# An antibody Fv against a bacterial glycosyltransferase-like domain

The surface covered by this antibody is a largely nonpolar patch of helices and loops, bordered by a more polar helix. It belongs to a bacterial glycosyltransferase subfamily 4-like N-terminal domain-containing protein. All structures and binding effects here are a prediction model's estimates, not measurements.

Target: MNVGIDISQVVYEGTGVGRYVREMVKQIIQLDTNNTYVLFGSSLRQRNKLETFCDEVKNSNPSVKTVIISLPPTILDWLWNILHIIPIPWFTGPLDVFWSSDWTQPPLGKGVRGITTIHDVSFLHYPESFDKTIISVQNHRLKWAKRECQHFLCDSEATKRDAEKLLHIDPSRLSVIYPGYSSALNT

Starting Fv: VH: EVKLVESGGGLVQPGGSRKLSCAASGFTFGEYIMAWVRQAPGKGPEWVAFILPFINISYYADTVTGRFTISRENAKNTLYLEMSSLRSEDTAMYYCARIEGDEELLGGMRYWGQGTSVTVSS VL: DVVMTQTPLSLPVSLGDQASISCRSSQSFDDPDDLLYIHWYLQKPGQSPKLLIYKLSNRLSGVPDRFSGSGSGTDFTLKISRVEAEDLGVYFCSQAAKHPITFGGGTKLEIK

This is the structural model for those sequences.
Amino acid sequence: MNVGIDISQVVYEGTGVGRYVREMVKQIIQLDTNNTYVLFGSSLRQRNKLETFCDEVKNSNPSVKTVIISLPPTILDWLWNILHIIPIPWFTGPLDVFWSSDWTQPPLGKGVRGITTIHDVSFLHYPESFDKTIISVQNHRLKWAKRECQHFLCDSEATKRDAEKLLHIDPSRLSVIYPGYSSALNT
Amino acid sequence: EVKLVESGGGLVQPGGSRKLSCAASGFTFGEYIMAWVRQAPGKGPEWVAFILPFINISYYADTVTGRFTISRENAKNTLYLEMSSLRSEDTAMYYCARIEGDEELLGGMRYWGQGTSVTVSS
Amino acid sequence: DVVMTQTPLSLPVSLGDQASISCRSSQSFDDPDDLLYIHWYLQKPGQSPKLLIYKLSNRLSGVPDRFSGSGSGTDFTLKISRVEAEDLGVYFCSQAAKHPITFGGGTKLEIK
């Protein structure tokens, strides 16, 4: 199968999200030889970090394809979370599965199955503690992800419980996965 | 100073073709979504097409899909609109505009050219 | 498509009058953040449209404080507290929250 992964958040070095994405992608690419991977990344100002990561992954597995573009996060939020146009295969080519970031949910296109990650729902518990931009992005992205994605990956049991309770996602669509798991990508 | 200058308009017979150009200066052209917007006499603006920076992905209004092609040459700071199978309803002033991408102005069009007129008449 | 309907089509005023221009969308913006993409433009005779108000209520730099934008749901309003000669022209609302981007048909602000 052709599996696309949004790796844009690897540019946020020193963050939990950046580390999660970096480690998960490296493990999946190393462990899974049955699928063809396309890594999609976008950054206007930190494109070099995407390139460095993609080079590292290709050295480990030369069959991995990469698509790096220079659209800033604000433009992708507008195109994907707000307008919800320009499906991800227009960037990557044909896909069977796309694993979107926790920041944007592109339209998937016909026949593409969606997976996304939920790292944190603290903005639902304590909205007064969060920038309104963060809350807005998460609400728009999750609206589309709930409608279009088949499965949701959580990085903790606490996040999984919150996704069920606060986002009303059926537990059968939720899995907890950390670096070291590969079973979620076999779905 | 941001500047956008359209050219290539004129009188065209129905079914004819035209290629519009927009010369850009005063900003890093290759970093922006660029758009064509048209305005028929006495009417509001109508979005026609836009094209992404760094990659040739284009998006079109339904009214022009299959007849118009937006393109760009980043090395020349130039945006194009190739129009074919022109109809009388395509008669309008055609503007080149920059889609704003900063958080405050996102999706707005702060900078427009002066426009170039296309008249489709027999 | 979201149709943006402006009223009135023509608004004759005397200089120094207050002016109020209405814009109504054909679809509700269910998410309050969608209103952040409501913009207003002014087109003076012989010129292209110019951005005046962005994100419903924010004036672009250089726009006088006599201009104010407001609204909710499907109803949006641009107000001018004291019309000056430089304010004359055609005003357009727009939305960039639902594809495709659409504009109103315009309201011509003109002298009685």

Numbering is sequential along each chain, and antibody residues are marked heavy or light. Each design is made from, and compared with, the template, meaning the best design so far.

## 1. Heavy I57F

When heavy I57F is introduced, the predicted complex is weaker. The CDR-H2 isoleucine packs against target I86, W90 and F91. Phenylalanine loses F91, as does nearby heavy L52, suggesting that the ring crowds this hydrophobic cluster.

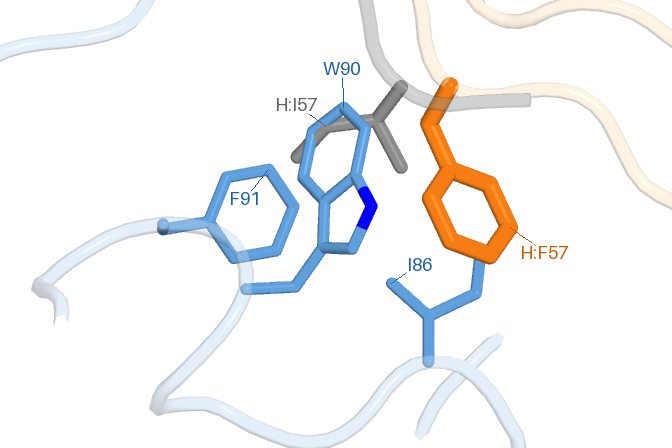
Heavy I57F beside target I86, W90 and F91, with the old side chain gray, the new one orange and target residues blue. These views use one predicted model apiece and draw its polar contacts as dashes; only those that persist from model to model count as bonds in the text.

## 2. Heavy F54V

Heavy F54V seems to help predicted binding. Phenylalanine in this CDR-H2 position rests on polar target S70, whereas valine meets I69, plausibly a better partner for a nonpolar side chain. This design becomes the template.

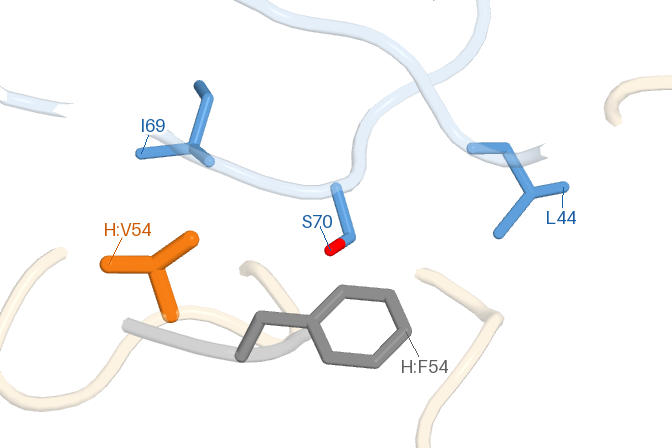
Heavy F54V with target L44, I69 and S70.

## 3. Heavy V54I/I57A/L106I and light D30K

Heavy V54I/I57A/L106I with light D30K gives a worse predicted binder. Heavy I54 leaves target I69, and heavy A57 keeps W90 but loses F91. Heavy I106 retains leucine's partners, while light K30 gives up a faint contact with target K143. Thinner CDR-H2 packing may be responsible, though no substitution is isolated.

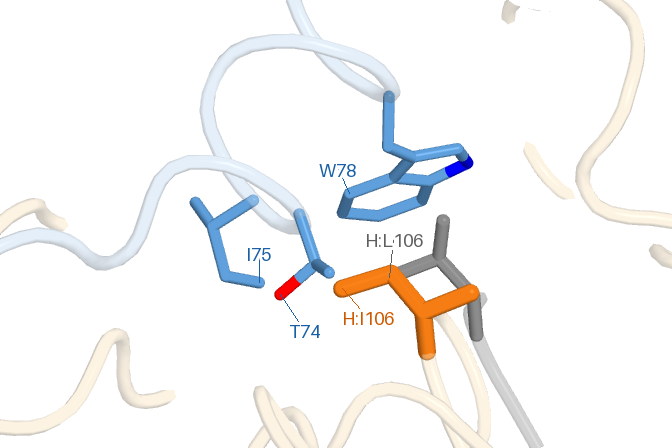
Heavy L106I with target T74, I75 and W78.

## 4. Light A97V

With light A97V, the modelled complex is about as tight as before. Both side chains only graze target I82 and L83 from CDR-L3, so the added bulk apparently finds little to grip. The template stays.

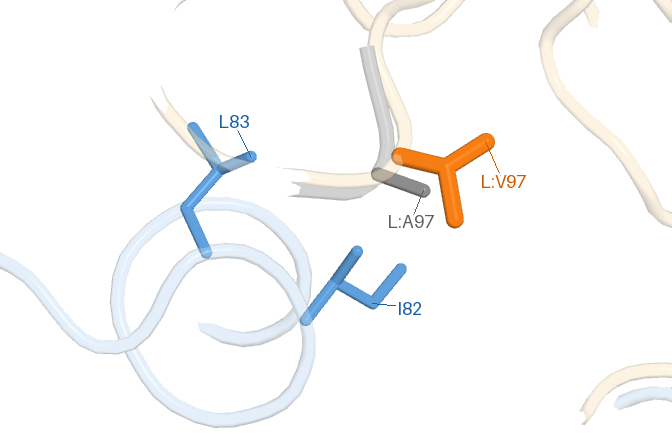
Light A97V with target I82 and L83.

## 5. Heavy L52R

Heavy L52R appears to hurt predicted binding severely. Leucine lies against target L71 and F91; with arginine, the antibody has no reliable placement, so new contacts cannot be read. Burying a long, charged side chain among these nonpolar residues is probably costly.

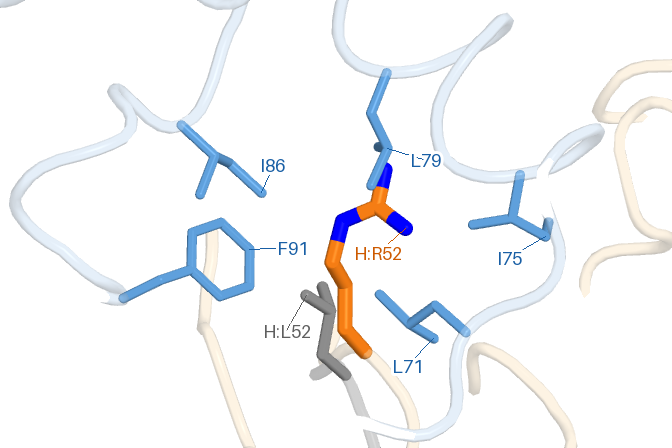
Heavy L52R, laid onto the earlier design's pose, with target L71, I75, L79, I86 and F91.

## 6. Heavy G101L/L106P and light D34E/A96N

Heavy G101L/L106P with light D34E/A96N brings no clear change in predicted binding. In CDR-H3, heavy L101 adds packing on target P72 and I75, but heavy P106 loses I75 and W78. Light E34 drops the hydrogen bond to target H140, and light N96 keeps its backbone bond to W78 without the packing. Gains and losses may cancel, and none of these substitutions is kept.

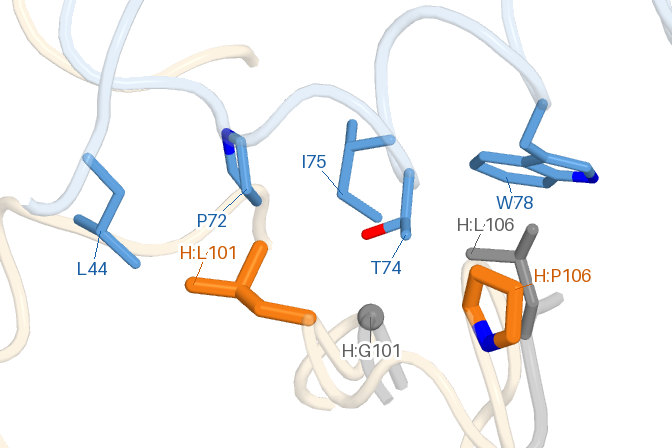
Heavy L106P/G101L with target L44, P72, T74, I75 and W78.

## 7. Heavy L52G and light D33Q/D34N/K98R

When heavy L52G and light D33Q/D34N/K98R are introduced, the predicted complex is far weaker. Glycine abandons target L71 and F91. In CDR-L1, light Q33 and N34 lose the aspartates' hydrogen bonds to target S136 and H140, while light R98 remains peripheral. The missing leucine is a likely cause, given design 5, but the polar losses may contribute.

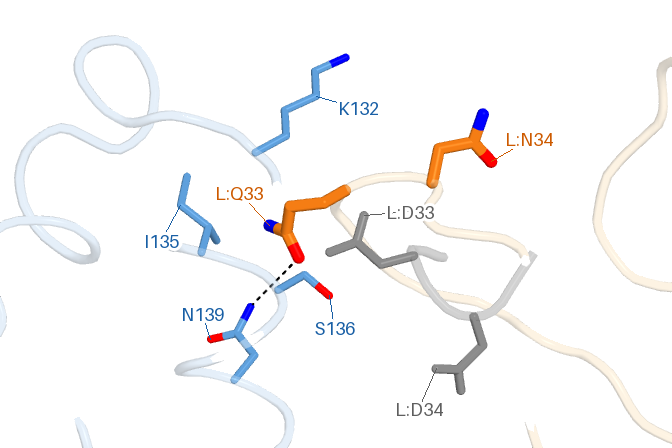
Light D33Q/D34N, with the old binder laid onto the new pose, near target K132, I135, S136 and N139.

## 8. Heavy E31Y/G101L/G107Y and light D33K

Heavy E31Y/G101L/G107Y with light D33K seems to hurt modelled binding. Heavy Y31 loses target L44, and light K33 moves its hydrogen bond from target S136 to T133. Heavy Y107 engages target T74, I75 and W78, but heavy L106 loses those same partners and heavy L101 loses glycine's backbone bond to T74. The tyrosine may be displacing useful CDR-H3 contacts.

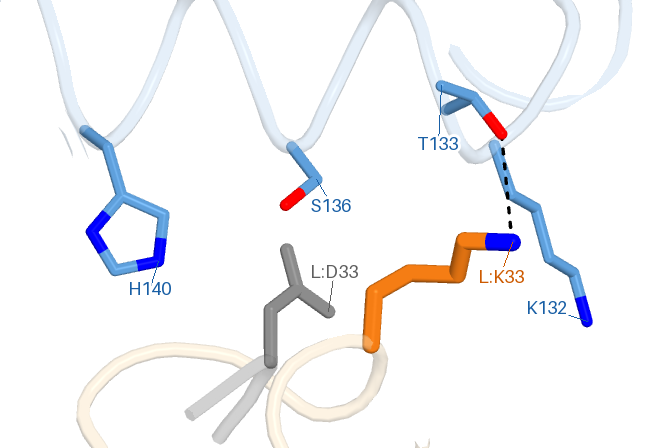
Light D33K with target K132, T133, S136 and H140.

## 9. Light Y37N

Light Y37N leaves predicted binding essentially unchanged, and the template stands. The CDR-L1 tyrosine packs against target W78 and I82, whereas asparagine only brushes I82. The ring seems dispensable here, although new hydrogen bonds from light D31 to target S136 and H140 may compensate.

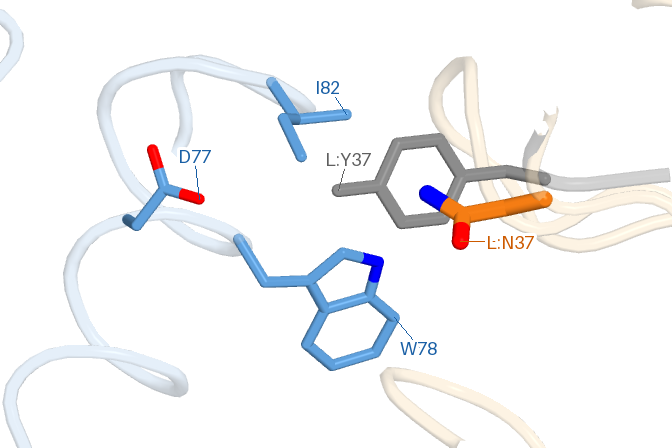
Light Y37N with target D77, W78 and I82.

## 10. Light I101N

With light I101N, the computed complex is weaker. Isoleucine in CDR-L3 packs on target W78, which asparagine scarcely reaches. A polar amide is presumably a poor substitute for hydrocarbon beside this indole ring.

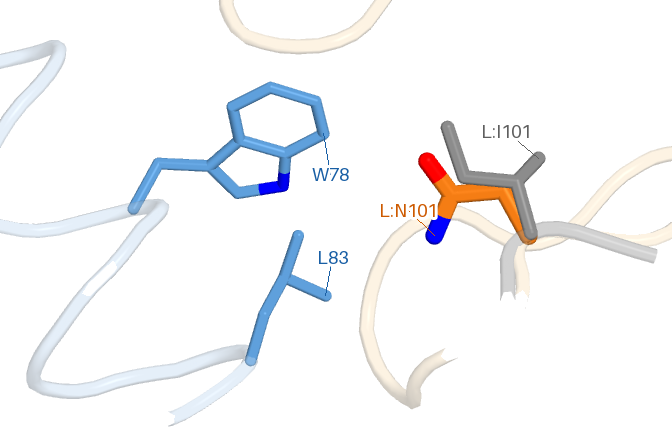
Light I101N with target W78 and L83.

## 11. Heavy I33V

Heavy I33V seems not to matter for predicted binding and is not adopted. Either CDR-H1 residue packs against target I75, so the shorter branched side chain appears sufficient.

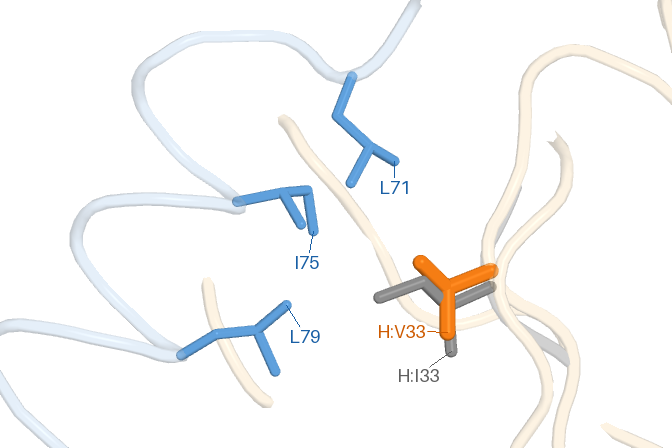
Heavy I33V with target L71, I75 and L79.

## 12. Light L36R

Light L36R gives a better predicted binder and becomes the template. The CDR-L1 leucine has no persistent partner, and arginine only skims target T133, so direct contacts do not explain the gain. A positive charge may suit a position near acidic target D77.

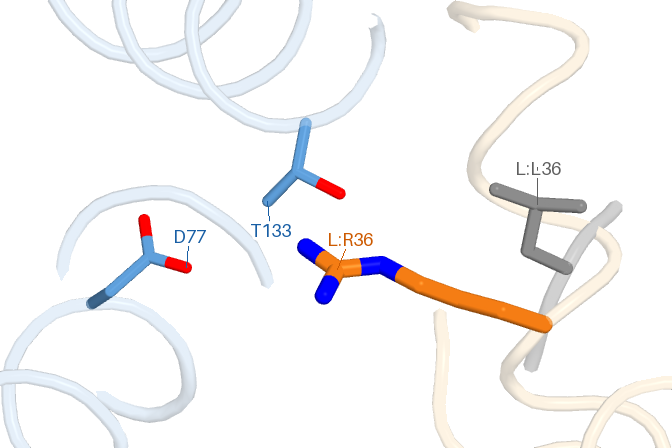
Light L36R with target D77 and T133.

## 13. Heavy Y59V/I99V/G101F and light Y37F

When heavy Y59V/I99V/G101F and light Y37F are introduced, the predicted complex is tighter, and all are carried forward. Heavy F101 preserves the backbone hydrogen bond to target T74 while adding packing on L44, P72 and I75. Heavy V99 and light F37 keep their predecessors' partners, and heavy V59 retains target I86 but releases I85 and W90.

The new ring is an attractive explanation, but it is not tested alone, and leucine at heavy 101 brings no net gain in designs 6 and 8.

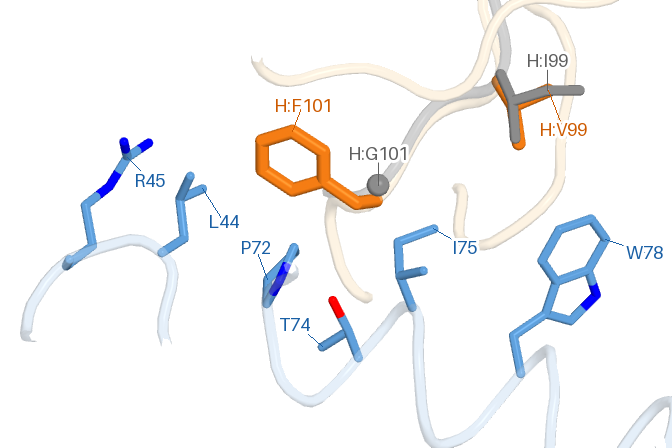
Heavy G101F/I99V with target L44, R45, P72, T74, I75 and W78.

## 14. Light I101V

Light I101V appears to make little difference to predicted binding, so isoleucine stays. In this template it only lightly touches target W78, as does valine. Set beside design 10, this suggests that nonpolar character matters more than exact length.

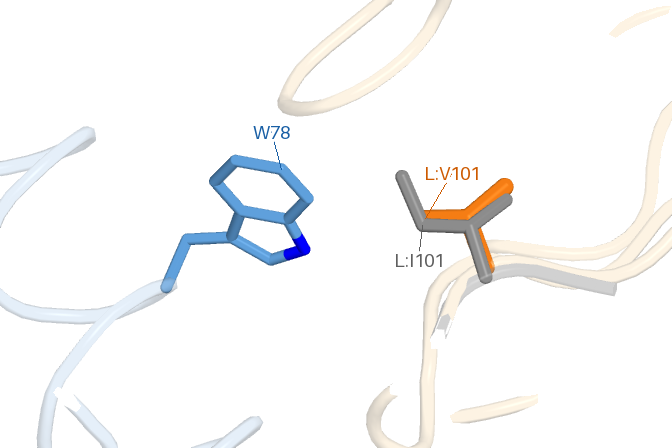
Light I101V with target W78.

## 15. Heavy P53R and light D30Y/D33N/I101Y

Heavy P53R with light D30Y/D33N/I101Y gives a far worse predicted binder. Light Y30 forfeits a salt bridge to target K143, while light N33 stays on S136 and light Y101 packs on W78. Heavy R53 gains a hydrogen bond to the target S70 backbone, but heavy L52 loses target L71 and heavy E31 loses L44 and its salt bridge to R45. Lost charge pairs and a disturbed CDR-H2 could both contribute.

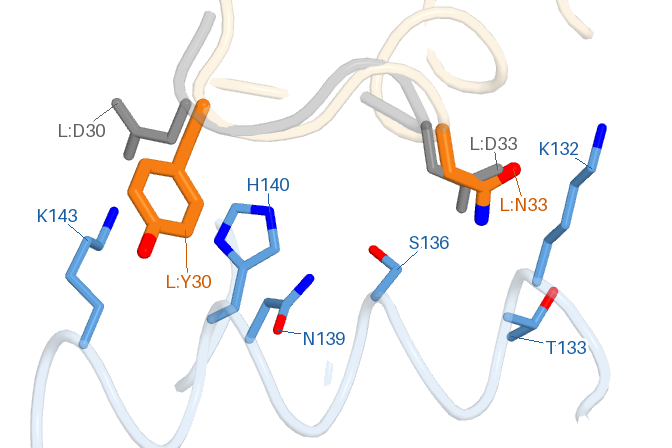
Light D30Y/D33N with target K132, T133, S136, N139, H140 and K143.

## 16. Heavy V59I

With heavy V59I, the modelled complex is no different, and valine remains. Isoleucine keeps target I86 and also reaches W90, but that extra contact apparently adds little.

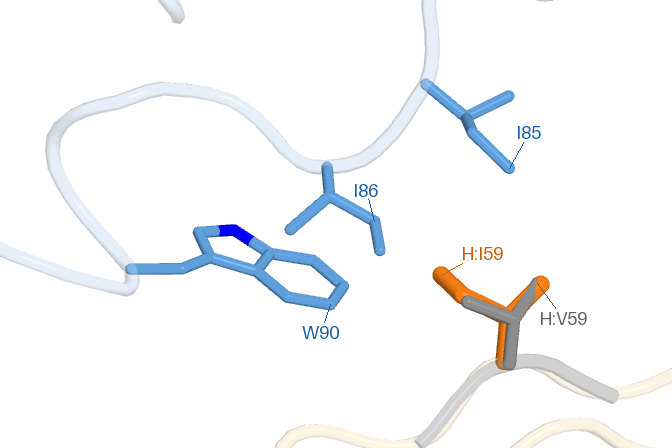
Heavy V59I with target I85, I86 and W90.

## 17. Heavy I55V

Heavy I55V seems not to affect predicted binding and is set aside. This CDR-H2 position trades target I69 for F91, and heavy V54 also leaves I69. The loop may have comparable ways of resting on this nonpolar surface.

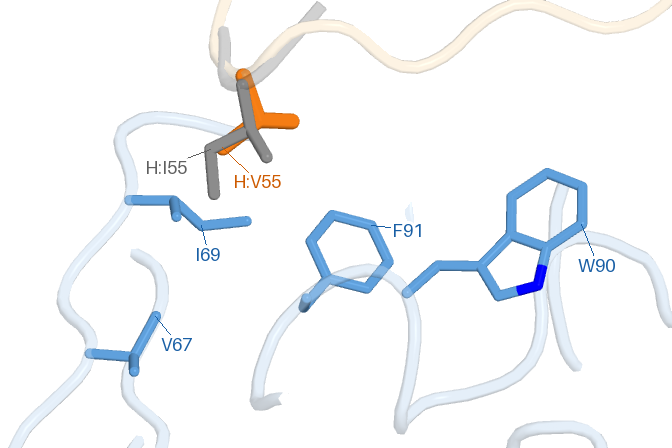
Heavy I55V with target V67, I69, W90 and F91.

## The resulting Fv

Design 13 is the best overall, carrying heavy F54V/Y59V/I99V/G101F and light L36R/Y37F. It is predicted to bind far better than the starting Fv, with a confidently modelled interface in which light R36 forms a salt bridge to target D77.

Final Fv: VH: EVKLVESGGGLVQPGGSRKLSCAASGFTFGEYIMAWVRQAPGKGPEWVAFILPVINISVYADTVTGRFTISRENAKNTLYLEMSSLRSEDTAMYYCARVEFDEELLGGMRYWGQGTSVTVSS VL: DVVMTQTPLSLPVSLGDQASISCRSSQSFDDPDDLRFIHWYLQKPGQSPKLLIYKLSNRLSGVPDRFSGSGSGTDFTLKISRVEAEDLGVYFCSQAAKHPITFGGGTKLEIK

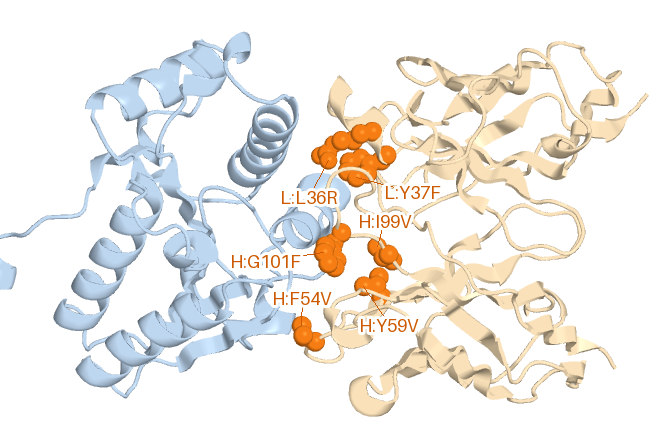
The whole final complex, with the target pale blue, the binder pale orange and side chains that differ from the start as orange spheres.

## What this target wants from a binder

The predictions favor aliphatic side chains against target I69, L71, I86, W90 and F91: valine at heavy 54, leucine at heavy 52 and isoleucine at heavy 57. Around target I75 and W78, the favored design uses heavy F101 and L106, with backbone hydrogen bonds from heavy 101 to T74 and from light A96 to W78. Either isoleucine or valine serves at heavy 33, 55 and 59 and at light 101.

At the polar border, the predictions favor arginine at light 36. They also lean toward keeping heavy E31 by target R45 and the CDR-L1 aspartates by S136, H140 and K143, though these acids are changed only in combinations.

The clearest things to avoid, on these predictions, are arginine at heavy 52, phenylalanine at heavy 54 or 57, and asparagine at light 101.